Shaping a minibinder against ZapA

A tyrosine stood on a helix at one end of the binding site on ZapA, a cell division protein from Bacillales. From there a largely nonpolar surface ran between helices to the open edge of a beta strand. These structures and binding outcomes all came from prediction; none was measured.

Target: MANNEKNRIITTIYGQEYTIVGSEPTDHLKKVAQIVDGKMHEIGAQNRALDSGRLAVLTAVNMTHDYLLLLEKYRELESRLENS

Starting binder: SIEEELLAALAIAFFIAAKENPDLGRELIRALSDHAEENGSPTLRRFVRQLREALDSGDDDTLEFDFDIDIDS

A model of the two together, with the target as the first chain:
């Protein structure tokens, strides 16, 4: 049984409301939502004619790219440590 | 963990993409799911499962995560 009940926040991401639920403190849930909101605003500012659906898709693709780049760099560093 | 926070943010971004552009968003989620099954960590597979459950529910604006962080330590 969770010693902690689930926490629930209502947050706005790029002008739309979402409910985020998790066992994390609300500060952590807010930070997660803010990462997405910040990225959408960044991309939207660079691409002002983009509709919201394409913006959301582009944001997901950009965040995936960033994640995969970090993962590949981490694997490279791990490999070099093994060979030393 | 920072990885879990990044993956949760990624799941939210995919959720929004699927809501705002269902055709393309679903294709992206299918691609993410395929990657998670072939090469993904257990953490990535968990977040993909949670994303798909959120999209299948009747509550289209709610996303629920189970973070694997030890709060009591």
């Amino acid at each position: 049984m969770a010693n902690n009940e689930k926490n629930r926040i209502i947050t706005t991401i790029y002008g739309q409301e979402y409910t985020i639920v998790g066992s994390e403190p609300t500060d952590h849930l807010k930070k997660v939502a803010q990462i997405v909101d910040g990225k959408m605003h960044e991309i939207g500012a660079q691409n002002r004619a983009l509709d919201s659906g394409r913006l959301a898709v582009l944001t997901a693709v950009n965040m995936t790219h960033d994640y995969l780049l970090l993962l590949e760099k981490y694997r490279e560093l791990e490999s070099r440590l093994e060979n030393s | 963990s920072i990885e879990e926070e990044l993956l949760a943010a990624l799941a939210i971004a995919f959720f929004i993409a699927a809501k705002e552009n269902p055709d393309l968003g679903r294709e992206l989620i299918r691609a993410l799911s395929d990657h998670a099954e072939e090469n993904g960590s257990p953490t990535l597979r968990r977040f993909v499962r949670q994303l798909r459950e959120a999209l299948d529910s009747g509550d289209d604006d709610t996303l629920e995560f189970d973070f694997d962080i030890d709060i009591d330590s």

The 73-residue binder laid its first helix across this surface, from that tyrosine, Tyr67, to ZapA's Tyr18, and paired a short strand with ZapA's Thr19 and Val21. Each step mutated the template, the best design so far.

Step 1 combined L10Y, A17G, H35N and D72M, and predicted affinity decreased sharply. No reliable complex emerged. Binder Leu10 had rested on ZapA's Met63 and Thr64, and binder Ala17 on its Ala56 and Val57. Tyrosine may have crowded the first spot, while glycine could have emptied the second and loosened the helix.

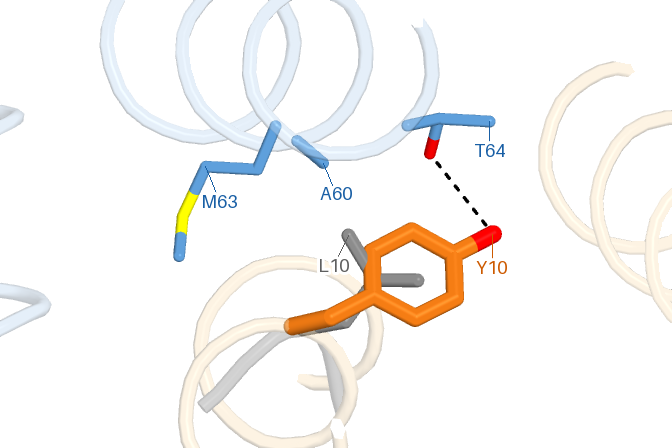
L10Y beside ZapA's Ala60, Met63 and Thr64, with the old side chain gray, the new one orange and target residues blue. Dashes in these pictures mark polar contacts in a single prediction; the text goes by what most predictions agree on, which may be fewer bonds.

In step 2, A8G, I12V, F15K and E64D were predicted to weaken binding greatly, again leaving the pose uncertain. The first three trimmed or charged helix residues that had covered ZapA's Val32, Ile20, Val36 and Tyr18. The fourth shortened the acid that had reached ZapA's Lys6.

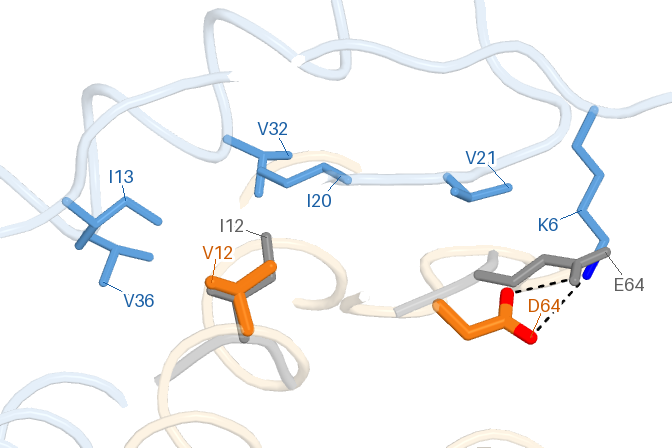
I12V and E64D with ZapA's Lys6, Ile13, Ile20, Val21, Val32 and Val36.

Step 3, with E4K, A8M, D61N and F65L, outperformed the start in silico. Binder Lys4 formed a salt bridge with ZapA's Glu24, where the old glutamate had found no lasting partner. Binder Met8 kept the contact with ZapA's Val32 and also reached Glu24. The binder's Asn61 and Leu65 preserved the strand pairing, and Asn61 added contact with ZapA's Tyr18. Complementary charge and longer reach plausibly helped, and all four mutations entered the template.

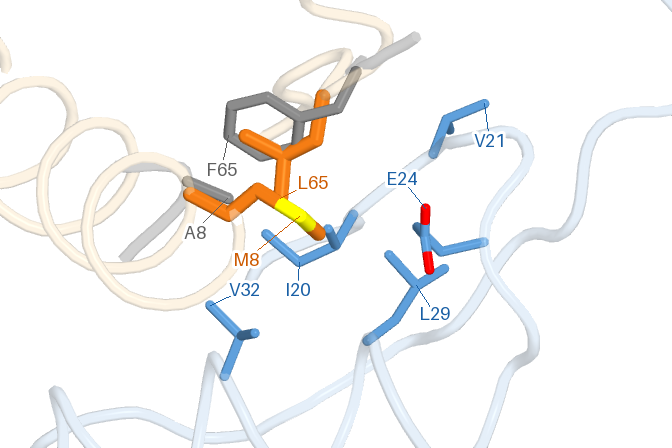
F65L and A8M among ZapA's Ile20, Val21, Glu24, Leu29 and Val32.

With A9I, A13S, L32D and L65K in step 4, predicted affinity decreased steeply and no dependable pose remained. Binder Ala13 had nestled against ZapA's Ala60 and Met63, and binder Leu65 against its Ile20, so polar groups probably suited neither. Aspartate at binder position 32 may also have disturbed the fold, and isoleucine added branching near ZapA's Val32.

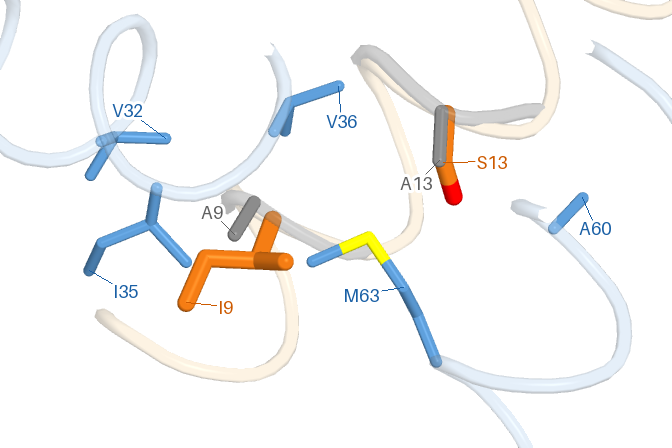
A9I and A13S facing ZapA's Val32, Ile35, Val36, Ala60 and Met63.

Step 5 brought L7I, F15N, L32F and N61T, and underperformed badly in silico. The binder's Asn15 and Thr61 both gave up contact with ZapA's Tyr18, although Ile7 still met ZapA's Tyr67 and Phe32 gained a hold on its Thr64. These modest shifts did not clearly explain so large a loss.

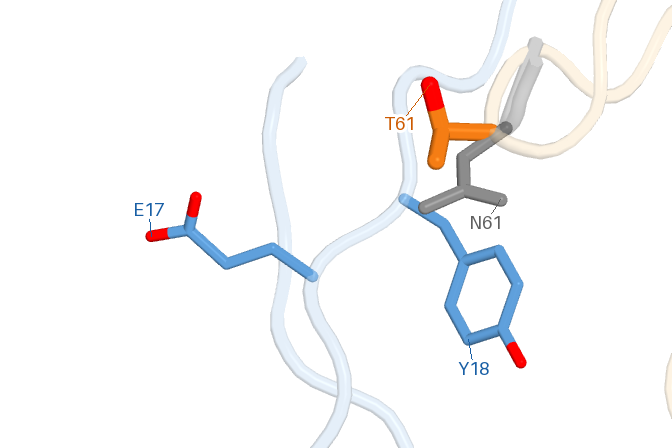
N61T near ZapA's Glu17 and Tyr18.

E3I and F15M, in step 6, left predicted affinity about the same. Binder Ile3 lost the glutamate's hydrogen bond to ZapA's Tyr67, and binder Met15 let go of ZapA's Tyr18. Neither contact seemed essential, and the template stayed as it was.

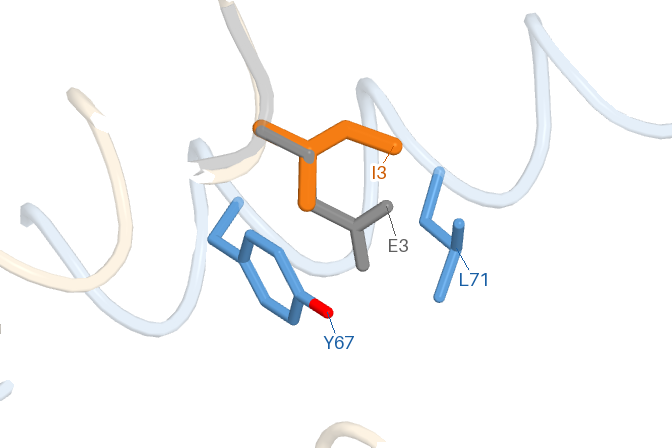
E3I beside ZapA's Tyr67 and Leu71.

The mutations of step 7, A13E, L44A, N61T and D66Y, were predicted to weaken binding severely. Binder Glu13 reached beyond ZapA's Ala60 and Met63 to Val36, Met40 and Thr59, but burying a charge in such greasy surroundings is usually costly. Binder Tyr66 surrendered a salt bridge to ZapA's Lys6 and hydrogen bonds to its Ser23, another plausible penalty.

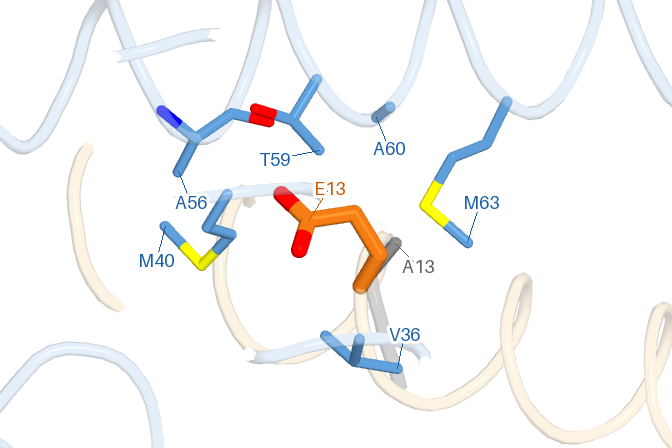
A13E amid ZapA's Val36, Met40, Ala56, Thr59, Ala60 and Met63.

Step 8 paired L63S with E64F, and predicted affinity decreased heavily. Binder Ser63 kept a backbone bond to ZapA's Thr19 but lost the one to Val21, while binder Phe64 traded the salt bridge with ZapA's Lys6 for nonpolar contact. Binder Leu65 now bonded to Thr19 in place of Asn61, suggesting that the strand had slipped out of register.

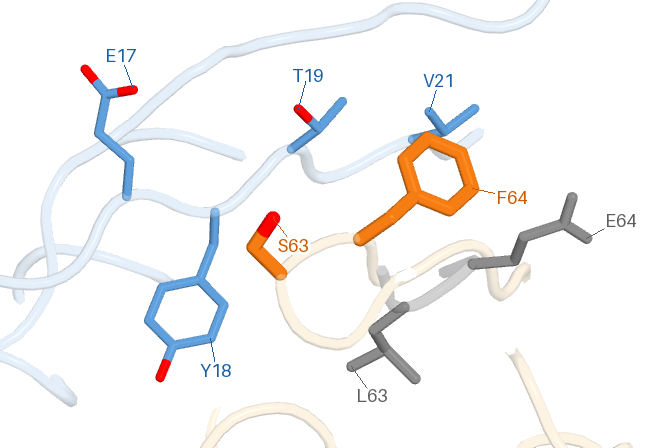
L63S and E64F, with the old binder laid onto the new pose, by ZapA's Glu17, Tyr18, Thr19 and Val21.

For L6V, K19R, N21L and L44I in step 9, predicted binding was essentially unchanged. Binder Leu21 extended from ZapA's Gly53 to Arg54 and Val57, the binder's Val6 and Ile44 touched ZapA's Tyr67, and Arg19 found no regular partner. The added coverage brought no net benefit, and nothing was kept.

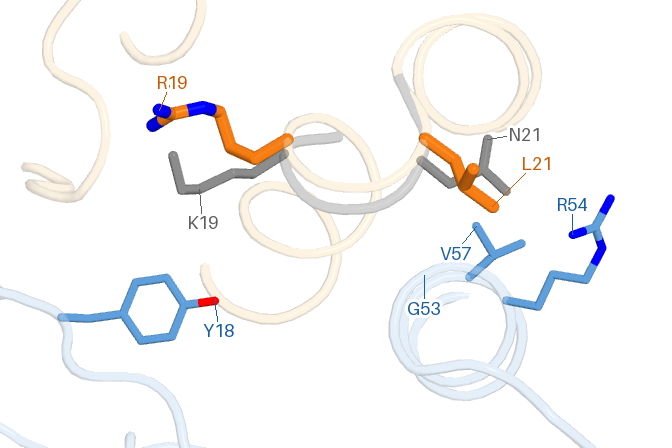
N21L and K19R with ZapA's Tyr18, Gly53, Arg54 and Val57.

Step 10 introduced H35F and L63I, which were predicted to strengthen binding. Binder Phe35 offered ZapA's Leu68 a less polar ring than histidine had. Binder Ile63 retained both backbone bonds and added side-chain contact with ZapA's Tyr18 and Ile20; its branched shape also suits a strand. Either could have been responsible, and both joined the template.

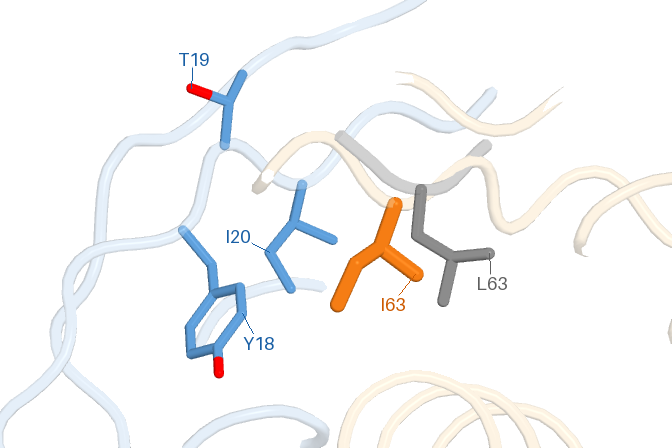
L63I against ZapA's Tyr18, Thr19 and Ile20.

N21M, G25A, T62E and E64P made little difference to predicted affinity in step 11 and were set aside. Binder Met21 spread over ZapA's Arg54 and Val57 much as leucine had. Binder Pro64 lost the salt bridge to ZapA's Lys6, while binder Glu62 made one to its Arg8, perhaps in compensation.

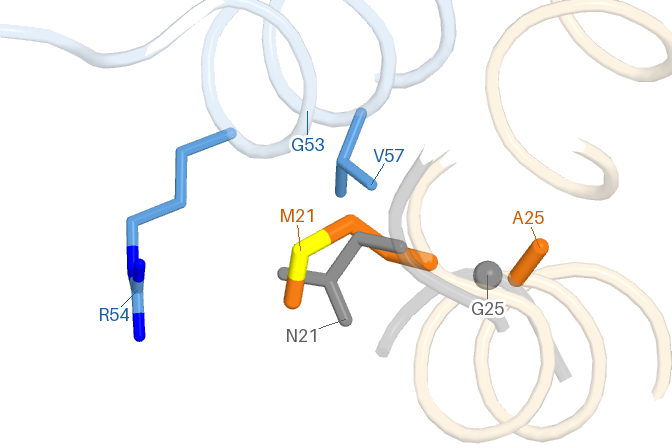
N21M and G25A near ZapA's Gly53, Arg54 and Val57.

In step 12, A9L, L10M, F14L and F15Q increased predicted affinity. Where alanine had met only ZapA's Ile35, binder Leu9 also engaged Val32, Val36 and Met63. Binder Met10 kept ZapA's Met63 and Thr64 and stretched to Tyr67. The binder's Leu14 still met ZapA's Ala60, and Gln15 replaced a ring that by then had no stable contact. Fuller occupation of the nonpolar surface was the likeliest explanation, and all four were carried forward.

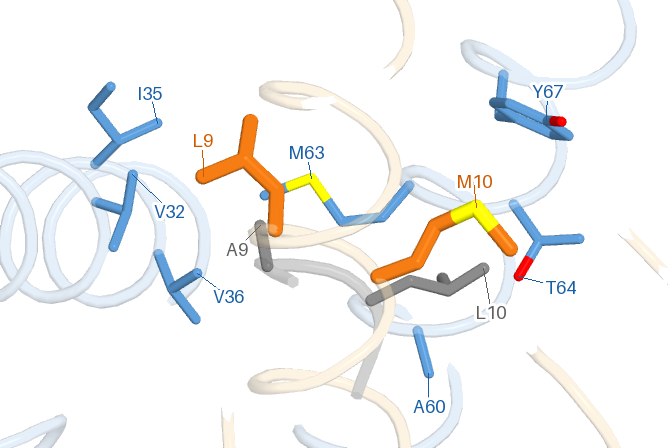
A9L and L10M with ZapA's Val32, Ile35, Val36, Ala60, Met63, Thr64 and Tyr67.

Step 13 tried I2V, E3V, I16V and I63S, and underperformed the template by a wide margin in silico. Binder Val16 lost ZapA's Ile13, and binder Val3 could not hydrogen bond to its Tyr67. Binder Ser63 lost ZapA's Tyr18 and the backbone bond to Val21. The strand appeared to slip as in step 8, casting suspicion on the shared serine.

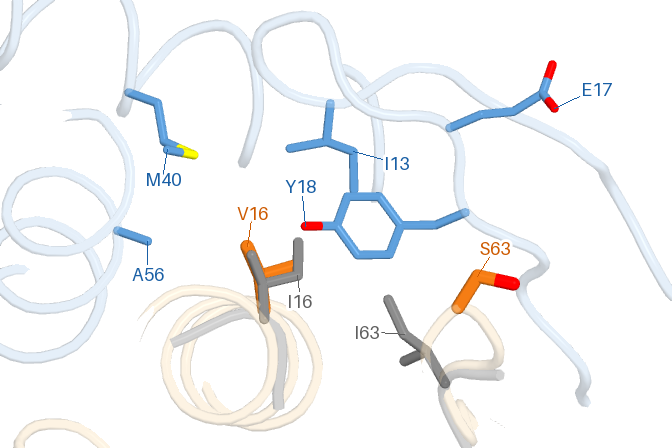
I63S and I16V, with the old binder laid onto the new pose, near ZapA's Ile13, Glu17, Tyr18, Met40 and Ala56.

L7F, I16V, G25E and L44A followed in step 14, with a large decrease in predicted affinity. Binder Phe7 moved from ZapA's Tyr67 to Leu71, and the binder's Ala44 and Glu3 also lost Tyr67. Binder Val16 kept both its partners this time, so rearrangement around the tyrosine seemed the likelier cause.

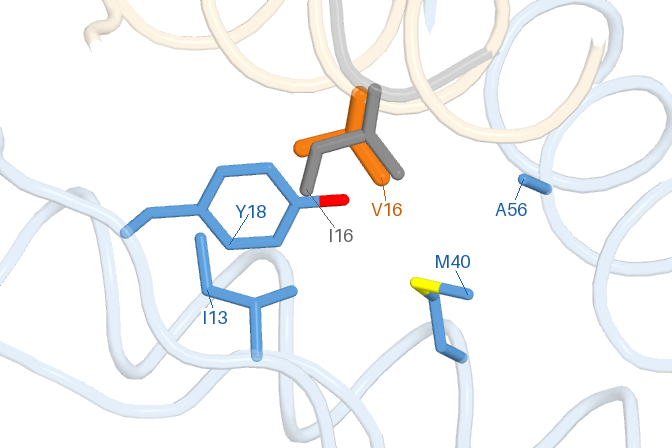
I16V beside ZapA's Ile13, Tyr18, Met40 and Ala56.

Step 15, comprising K4Y, L7V, L44N and N61S, was predicted to weaken binding markedly. Binder Tyr4 forfeited the salt bridge to ZapA's Glu24. Binder Val7 still touched ZapA's Tyr67, but Asn44 only grazed it and Glu3 left it, while binder Ser61 maintained its backbone bond. The lost charge pair and thinner cover on the tyrosine may both have mattered.

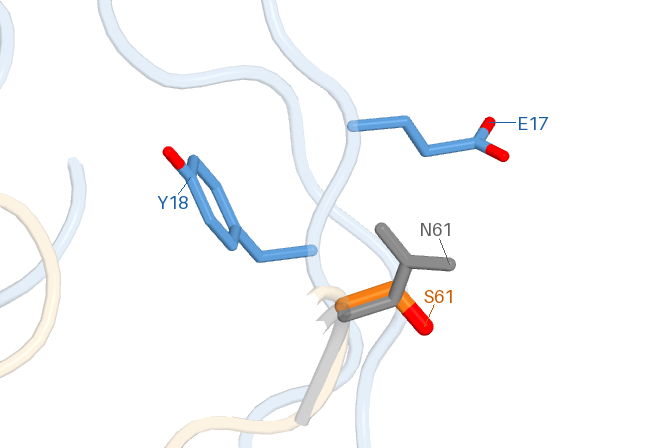
N61S near ZapA's Glu17 and Tyr18.

In step 16, L6Q and V48T performed on a par with the template in silico and were not retained. Binder Gln6 stayed against ZapA's Asp66 and Tyr67, exchanging contact with Leu70 for a hydrogen bond to the Met63 backbone. Binder position 48 remained off the interface.

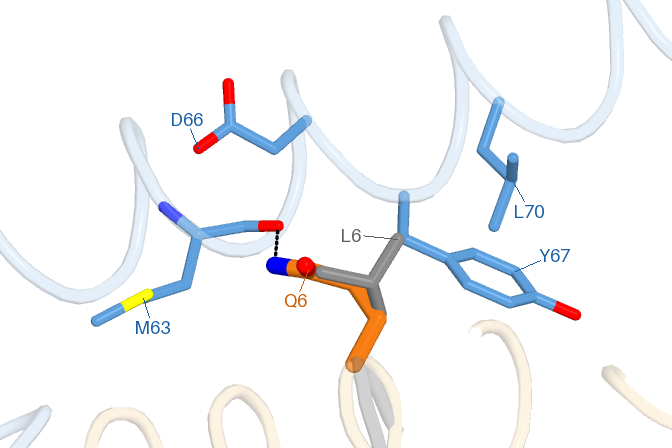
L6Q among ZapA's Met63, Asp66, Tyr67 and Leu70.

With L6V, M10Y, F35Y and L44M in step 17, predicted affinity decreased substantially. Binder Tyr10 gained a hydrogen bond to ZapA's Thr64 but lost Tyr67, and binder Val6 came away from the target. The binder's Tyr35 and Met44 kept their predecessors' contacts. Since Val6 had been tolerated in step 9 and Tyr10 had also featured in step 1, the bulky ring was the stronger suspect.

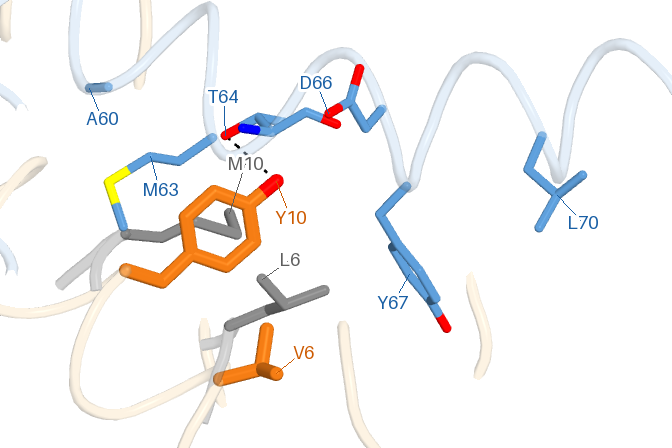
M10Y and L6V with ZapA's Ala60, Met63, Thr64, Asp66, Tyr67 and Leu70.

The best design was the template from step 12, carrying E4K, A8M, A9L, L10M, F14L, F15Q, H35F, D61N, L63I and F65L. It far outperformed the start in silico, with a confidently modelled interface.

Final binder: SIEKELLMLMAIALQIAAKENPDLGRELIRALSDFAEENGSPTLRRFVRQLREALDSGDDNTIELDFDIDIDS

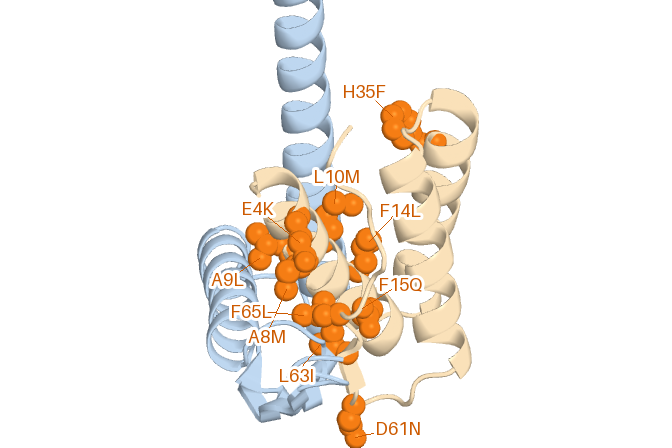
The whole final complex, with ZapA pale blue, the binder pale orange and side chains that differ from the start as orange spheres.

Although no mutation was tested alone, the predictions favored a binder helix with a well-fitted nonpolar face: methionine at 8 and 10, leucine at 9, and isoleucine at 12 and 16, covering ZapA's Val32, Val36, Met63 and Tyr18. Alanine at binder positions 13 and 17 suited the close approach to ZapA's Ala60 and Ala56. Leucine at binder position 7 and a sizeable aliphatic residue at 44 covered ZapA's Tyr67, with phenylalanine at 35 against its Leu68.

They also favored a strand held in register with ZapA's Thr19 and Val21, with nonpolar residues at binder positions 63 and 65, and matching charges at the rim: binder Lys4 for ZapA's Glu24, and binder acids near its Lys6. Binder positions 3, 6, 15 and 21 were more forgiving. The choices to avoid, on this evidence, were tyrosine at binder position 10, polar or charged residues at 13, serine at 63, glycine in the contact helix, and small or polar residues at 44.